The target is the flagellar protein FlgN from Spartinivicinus, possibly just one domain of it.

Target sequence: MINQTLQHQLSTDITTLGQLTELLEKEQHALRDRDLDQLHQLLTIKNDCLNRLGQTAQHRSEALKQAGFTPNDEGLEQWLQTLPPPQQVESRKYWQTVKSHLAYCQTLNEINGCVLNRLQQTLHQLLTIYRGQSQASIKLYGAQGDTSAYQDSHILGTA

Starting binder sequence: SAEEIAKEALEEAKEFIEEIKENPGAKDGIKEIFFVFYLIYVLLASFPDAKEYNDEFYKALEELKELIEEIEEEEEEEE

Every structure and every effect on binding described here is computed, and none has been measured.

The first variant makes two mutations in the binder, E8T and V36W. What they do, basically, is reduce predicted binding. Glu8, on the binder's first helix, hydrogen bonds to the target's Gln120 and His124, which the shorter threonine only grazes. On the second helix, tryptophan gives up valine's contact with target Leu123 and spreads toward Arg34, Thr122 and Leu126. Binder Glu12 also trades its salt bridge to target Arg131 for a hydrogen bond to His124. Either mutation could be responsible, and the starting design remains the current lead.

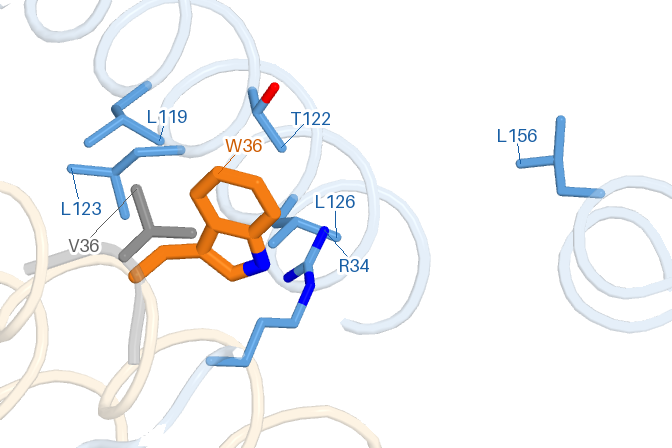
V36W among target Arg34, Leu119, Thr122, Leu123 and Leu126, with the old side chain in gray, the new one in orange and target residues in blue. Here and below, any dashes link polar atoms that lie close in one sampled model; the discussion ignores those that don't recur across predictions.

Next come E19Q and Y38F. With these in place, the binder appears to underperform the current lead in the model. Gln19, on the first helix, still reaches target Arg131, but a neutral hydrogen bond replaces the salt bridge. Phe38, on the second, stays against target Leu36 but lacks the hydroxyl that bonded to His40. Each mutation weakens or removes a polar interaction, and this pairing can't tell us which matters more.

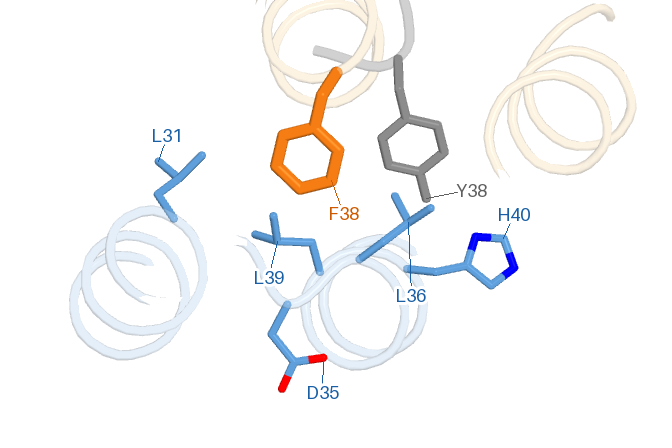
Y38F beside target Leu36, Leu39 and His40.

I30V and Y58F versus the current lead is roughly a tie in predicted binding. At the start of the binder's second helix, valine leans on target Tyr130 just as isoleucine does, despite being a carbon smaller. On the third helix, Phe58 makes fuller contact with target His40 than tyrosine did. Both swaps are conservative, and neither is carried forward.

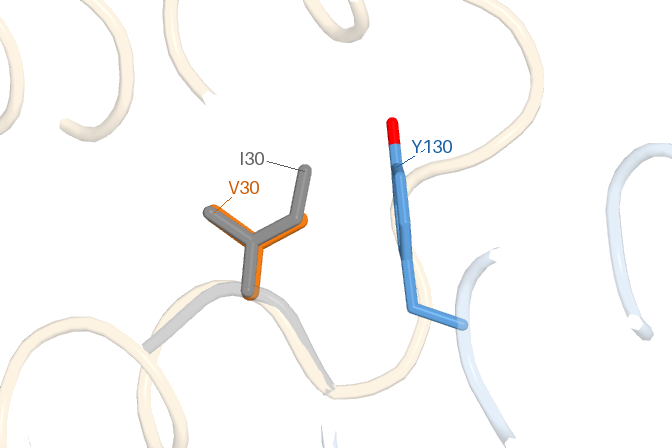
I30V next to target Tyr130.

As far as predicted binding goes, the combination of E12F and I33K is severely detrimental. The model can no longer place the binder on the target with any confidence, so only the old contacts offer clues. Binder Glu12 pairs with target Arg131, which phenylalanine cannot do through a salt bridge. Binder Ile33 nestles among target Leu126, Leu127 and Tyr130, a greasy setting where lysine's charge would probably be costly to bury.

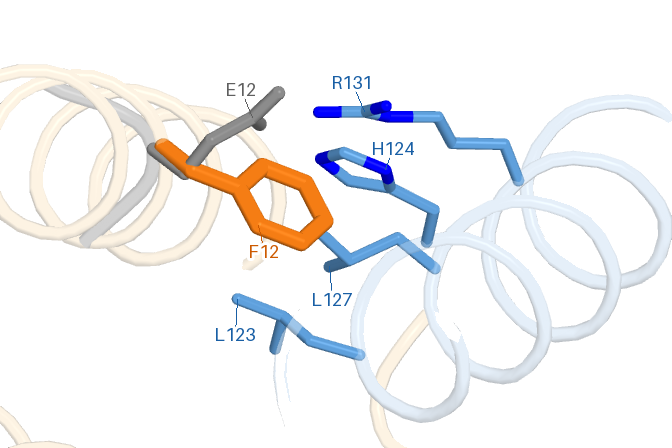
E12F, with the variant laid onto the earlier design's pose, near target Leu123, His124, Leu127 and Arg131.

Predicted binding with E15N and N23M holds about steady. Binder Glu15 loses its salt bridge to target Arg131, and asparagine finds no lasting partner. In the loop after the first helix, Met23 exchanges a hydrogen bond to target Ser134 for nonpolar contact with Ile138. The Glu15 bridge may be dispensable because binder Glu12 and Glu19 serve the same arginine, or the new contact may compensate. The current lead stays.

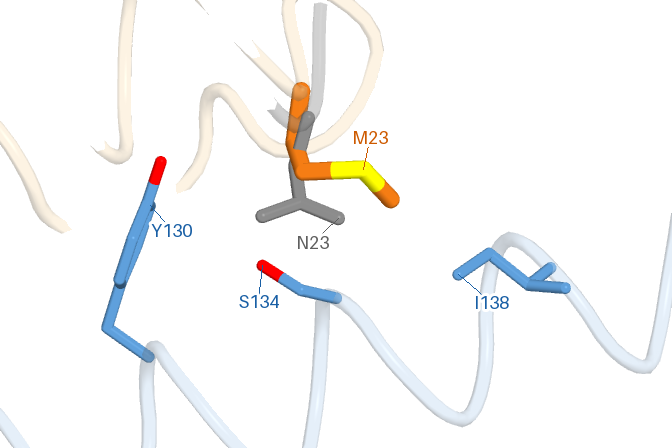
N23M near target Tyr130, Ser134 and Ile138.

What A26S and I40M do is leave predicted binding about where it was. Binder Ala26 holds the loop against target Tyr130, Gln133 and Ser134. With serine there, the loop's hydrogen bonds to Gln133 and Ser134 go, though the backbone of binder Gly25 takes over the bond to Tyr130. Midway along the second helix, Met40 keeps isoleucine's contacts with target Leu116, Leu119 and Leu123 and adds Gln120. A flexible hydrophobic chain seems acceptable there, but the pair is not adopted.

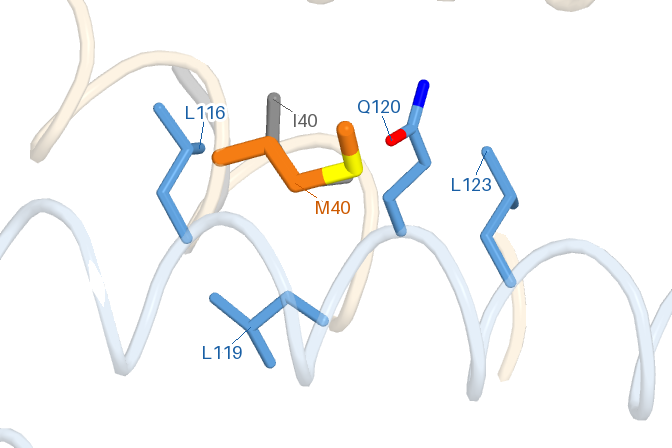
I40M against target Leu116, Leu119, Gln120 and Leu123.

With I40K and F47I in place, the binder is expected to bind less well than the current lead. Lys40 hydrogen bonds to target Gln120, but it lets go of Leu123 and brings a charge close to the other leucines. Just past the second helix, binder Phe47 covers target Asn109, Asn112, Gly113 and Leu116, while isoleucine makes no stable contact at all. A broad ring probably suits the shallow surface that a glycine leaves. Binder Glu8 loses its hydrogen bonds too.

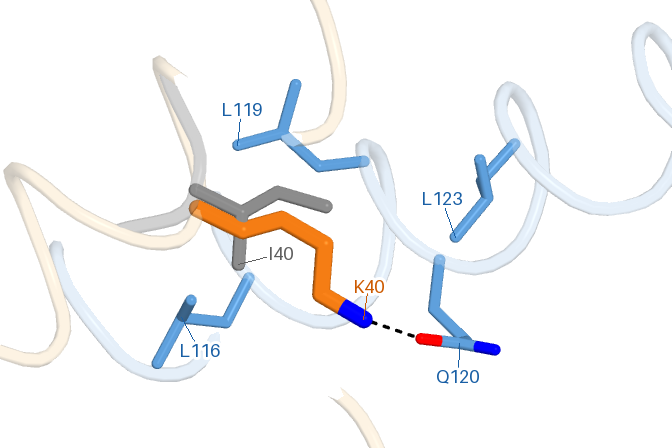
I40K with target Leu116, Leu119, Gln120 and Leu123.

Set Y38W and L43D against the current lead, and the predicted advantage goes to the lead. Trp38 rests against target Leu36 and His40, without tyrosine's hydrogen bond. Binder Leu43, near the end of the second helix, fits against target Asn112, Val115 and Leu116, and aspartate retains only Leu116. A short, charged side chain is a plausible liability in this largely nonpolar spot, although the binder's loop also loses some of its hold on target Tyr130 and Ser134.

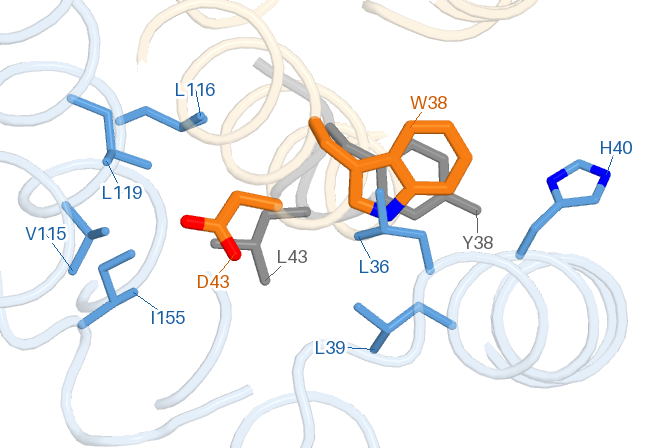
L43D and Y38W with target Leu36, Leu39, His40, Val115 and Leu116.

For binding the target, I20V with V42A is predicted to be detrimental. Binder position 20, at the end of the first helix, only brushes target Tyr130 with either residue. On the second helix, Ala42 still touches target Leu39, but it offers less surface than valine, and the backbone hydrogen bond to target Lys46 disappears. Binder Glu12 also loses its salt bridge. Trimming both side chains may loosen how the helices sit.

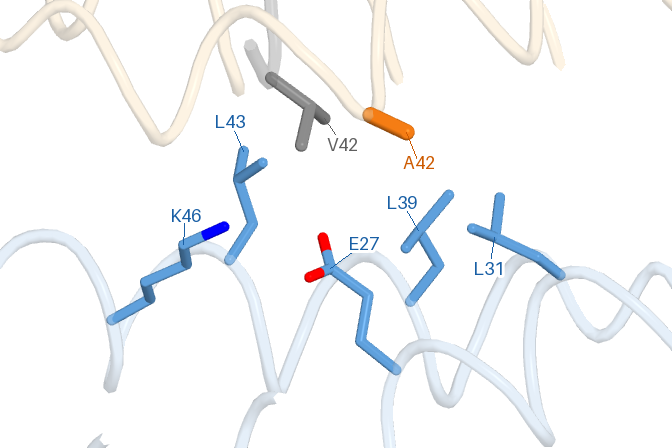
V42A near target Leu39, Leu43 and Lys46.

Computed binding with I20L and L43W worsens. Locally, both look like gains: binder Leu20 settles against target Tyr130, and Trp43 adds target Leu119 to the residues leucine already touched. Elsewhere, however, binder Glu8 loses its bond to target His124, and the loop loosens from Gln133. One reading is that the bulky indole shifts the binder at the expense of distant contacts.

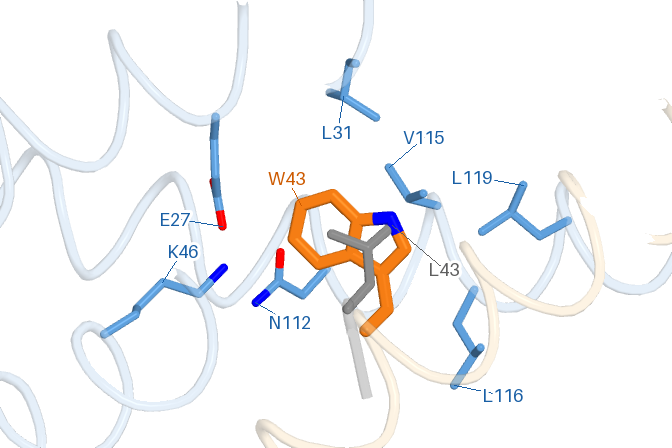
L43W among target Asn112, Val115, Leu116 and Leu119.

The effect of G25A and I40F is to lower predicted binding. Gly25, in the binder's loop, skims target Gln133 and Ser137, and alanine keeps no regular contact. Phe40 touches the same target residues that methionine did, but binder Ile5 and Glu12 come away from target Leu116 and Leu127. The rigid ring may nudge the first helix outward, or the loop may miss glycine's flexibility.

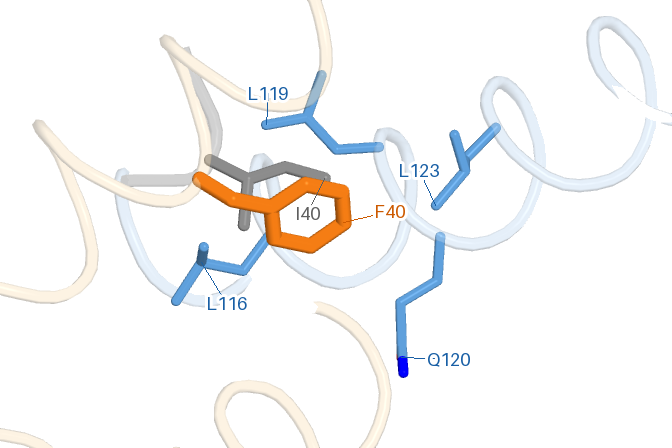
I40F facing target Leu116, Leu119, Gln120 and Leu123.

Carrying E12S and I40L, the binder is modelled as falling short of the current lead. Ser12 has no charge to offer target Arg131 and hardly reaches Leu127. Leu40 keeps target Leu119 but loses Leu116 and Leu123. Leucine and isoleucine have the same atoms and branch at different points, so shape seems to matter for filling this patch, though the missing salt bridge could also explain the drop.

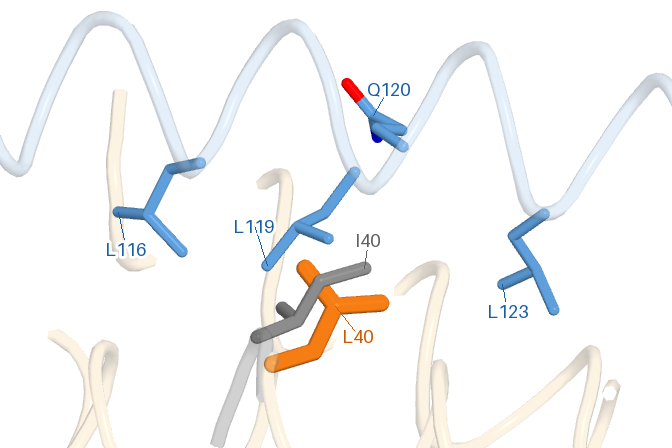
I40L alongside target Leu116, Leu119, Gln120 and Leu123.

E8D and F35M versus the current lead: the predicted advantage goes to the variant. Binder Asp8 keeps the hydrogen bonds to target Gln120 and His124, and Met35, on the second helix, lies against target Arg34 and Leu36 as phenylalanine did. The unchanged partners don't explain the gain. Aspartate may have less freedom to lose on binding, or methionine may mold better to the surface. This becomes the current lead, and later variants inherit both mutations.

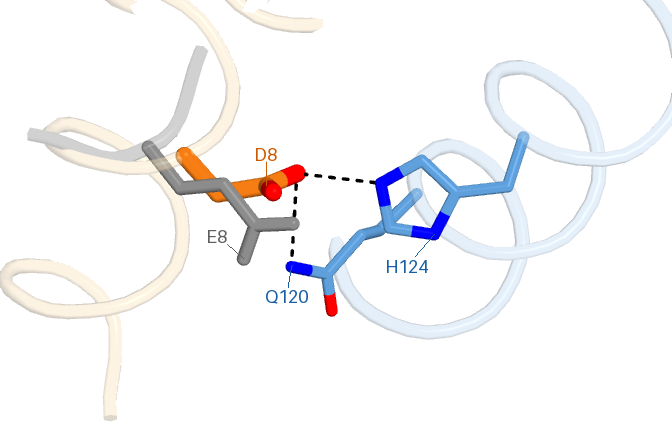
E8D beside target Gln120 and His124.

As far as binding the target goes, Y38F with L39M is predicted to be beneficial. Binder Phe38 gives up the hydrogen bond to target His40 but stays against it and Leu36. Binder Met39 keeps target Leu31 and Leu119 while dropping Arg34. No new partner accounts for the result, though methionine may fit between the leucines more comfortably. The tyrosine hydroxyl is evidently not essential here, which hints that E19Q was the trouble in the earlier pairing with Y38F. Both mutations join the current lead.

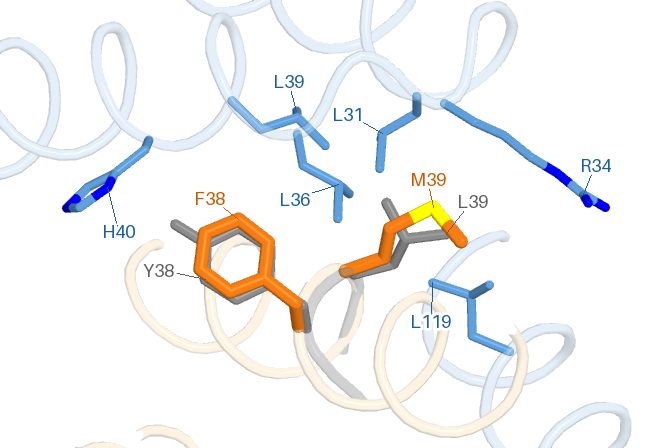
L39M and Y38F with target Leu31, Arg34, Leu36, His40 and Leu119.

Predicted binding with I5V and L43Y worsens sharply. Val5, early in the binder's first helix, keeps target Leu116 and Gln120 but no longer reaches Asn117. Tyr43 picks up target Leu119 while losing Leu31 and Leu116, and nearby binder backbone bonds to target Lys46 and Asn109 vanish. Together with the aspartate and tryptophan variants, this suggests the site prefers leucine's size and nonpolar character, although each came with a second mutation. The current lead is unchanged.

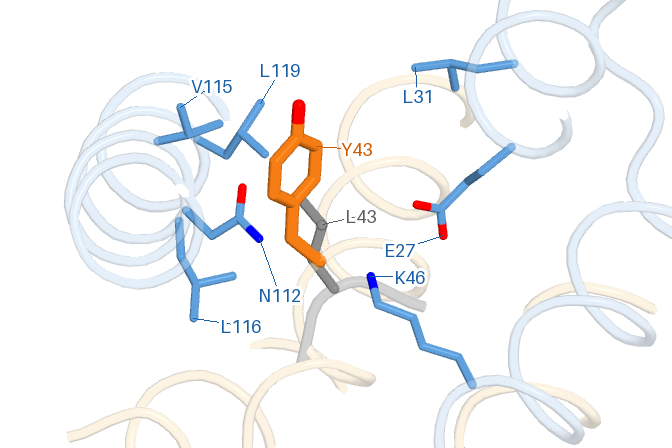
L43Y among target Leu31, Asn112, Val115, Leu116 and Leu119.

What A45H and K59E do, basically, is boost predicted binding. Near the end of the binder's second helix, Ala45 sits just at the edge of contact with target Leu43, Lys46, Asn47 and Leu50. The larger histidine makes proper contact with that Leu43. Position 59, on the third helix, has no consistent target partner before or after, so any effect of its charge reversal would be indirect. Histidine offers the more visible explanation, but the two are not tested separately. Both enter the current lead.

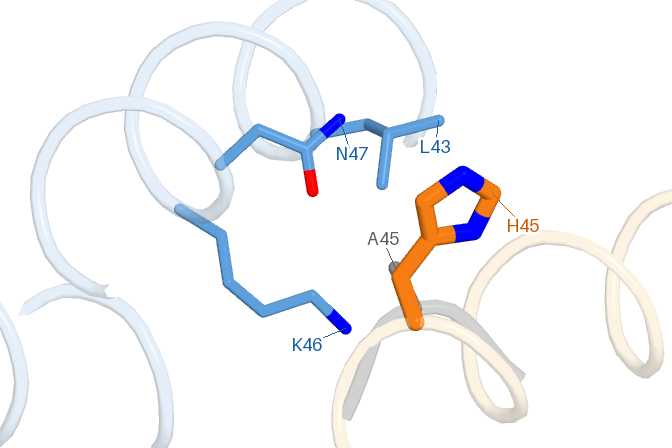
A45H near target Leu43, Lys46 and Asn47.

With F16N and L44Y in place, the binder is predicted to fall far behind the current lead, and the model finds no reliable arrangement for the complex. Binder Phe16, on the first helix, covers target Leu127 and Tyr130, a hydrophobic surface that small, polar asparagine is poorly suited to. Binder Leu44 touches target Leu116, where tyrosine may be too bulky. Neither mutation is kept.

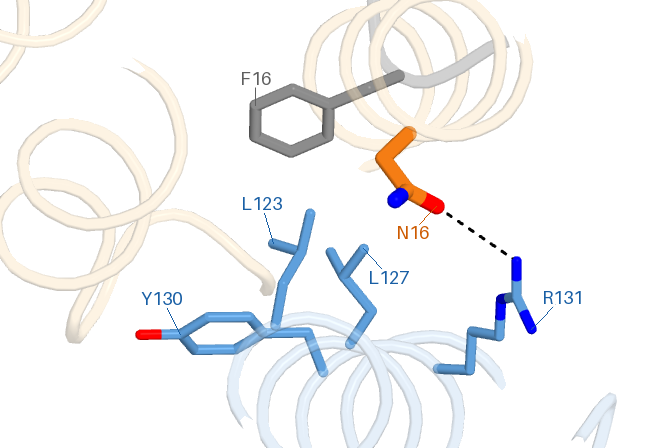
F16N with target Leu123, Leu127, Tyr130 and Arg131.

The best design overall carries E8D, F35M, Y38F, L39M, A45H and K59E. It has a confidently modelled interface and is predicted to bind far better than the starting design.

Final binder sequence: SAEEIAKDALEEAKEFIEEIKENPGAKDGIKEIFMVFFMIYVLLHSFPDAKEYNDEFYEALEELKELIEEIEEEEEEEE

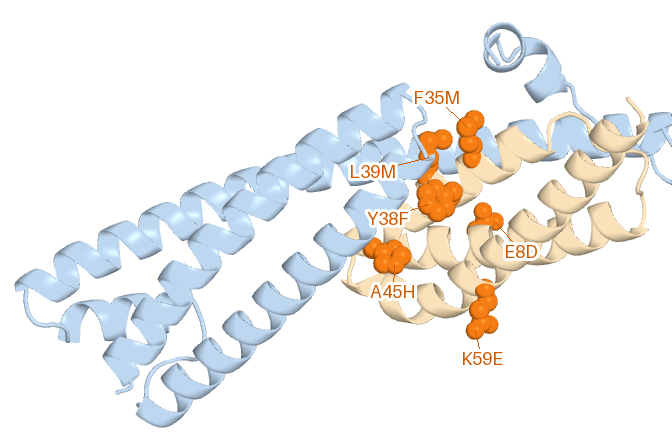
The whole final complex, with the target in pale blue, the binder in pale orange and the side chains that differ from the start as orange spheres.

For this target, the predictions favor a closely fitted hydrophobic second helix. Binder Ile33, Val36, Phe37, Met39, Ile40, Leu43 and Leu44 cover the target's nonpolar stripe from Val115 to Tyr130, along with Leu31, while Phe16 and Phe47 put aromatic rings at either end. Position 40 does well with isoleucine and seems to tolerate methionine, and position 43 does best with leucine. Alongside, binder Met35, Phe38, Val42 and His45 supply nonpolar or ring surfaces for target Leu36, Leu39, His40 and Leu43.

Around that core, the predictions favor aspartate at binder position 8 for target Gln120 and His124, and glutamates at 12 and 19 for Arg131. The binder's loop contributes backbone hydrogen bonds to target Tyr130 and Gln133, though it tolerates some rearrangement.

The changes to avoid, bearing in mind that all were tried in pairs, are charged or polar residues at binder positions 16, 33, 40 and 43, larger aromatics at 36, 40, 43 and 44, and smaller side chains at 42 and 47. Touching more of the target does not by itself improve predicted binding, and the gains here come mostly from modest swaps that leave the existing interface in place.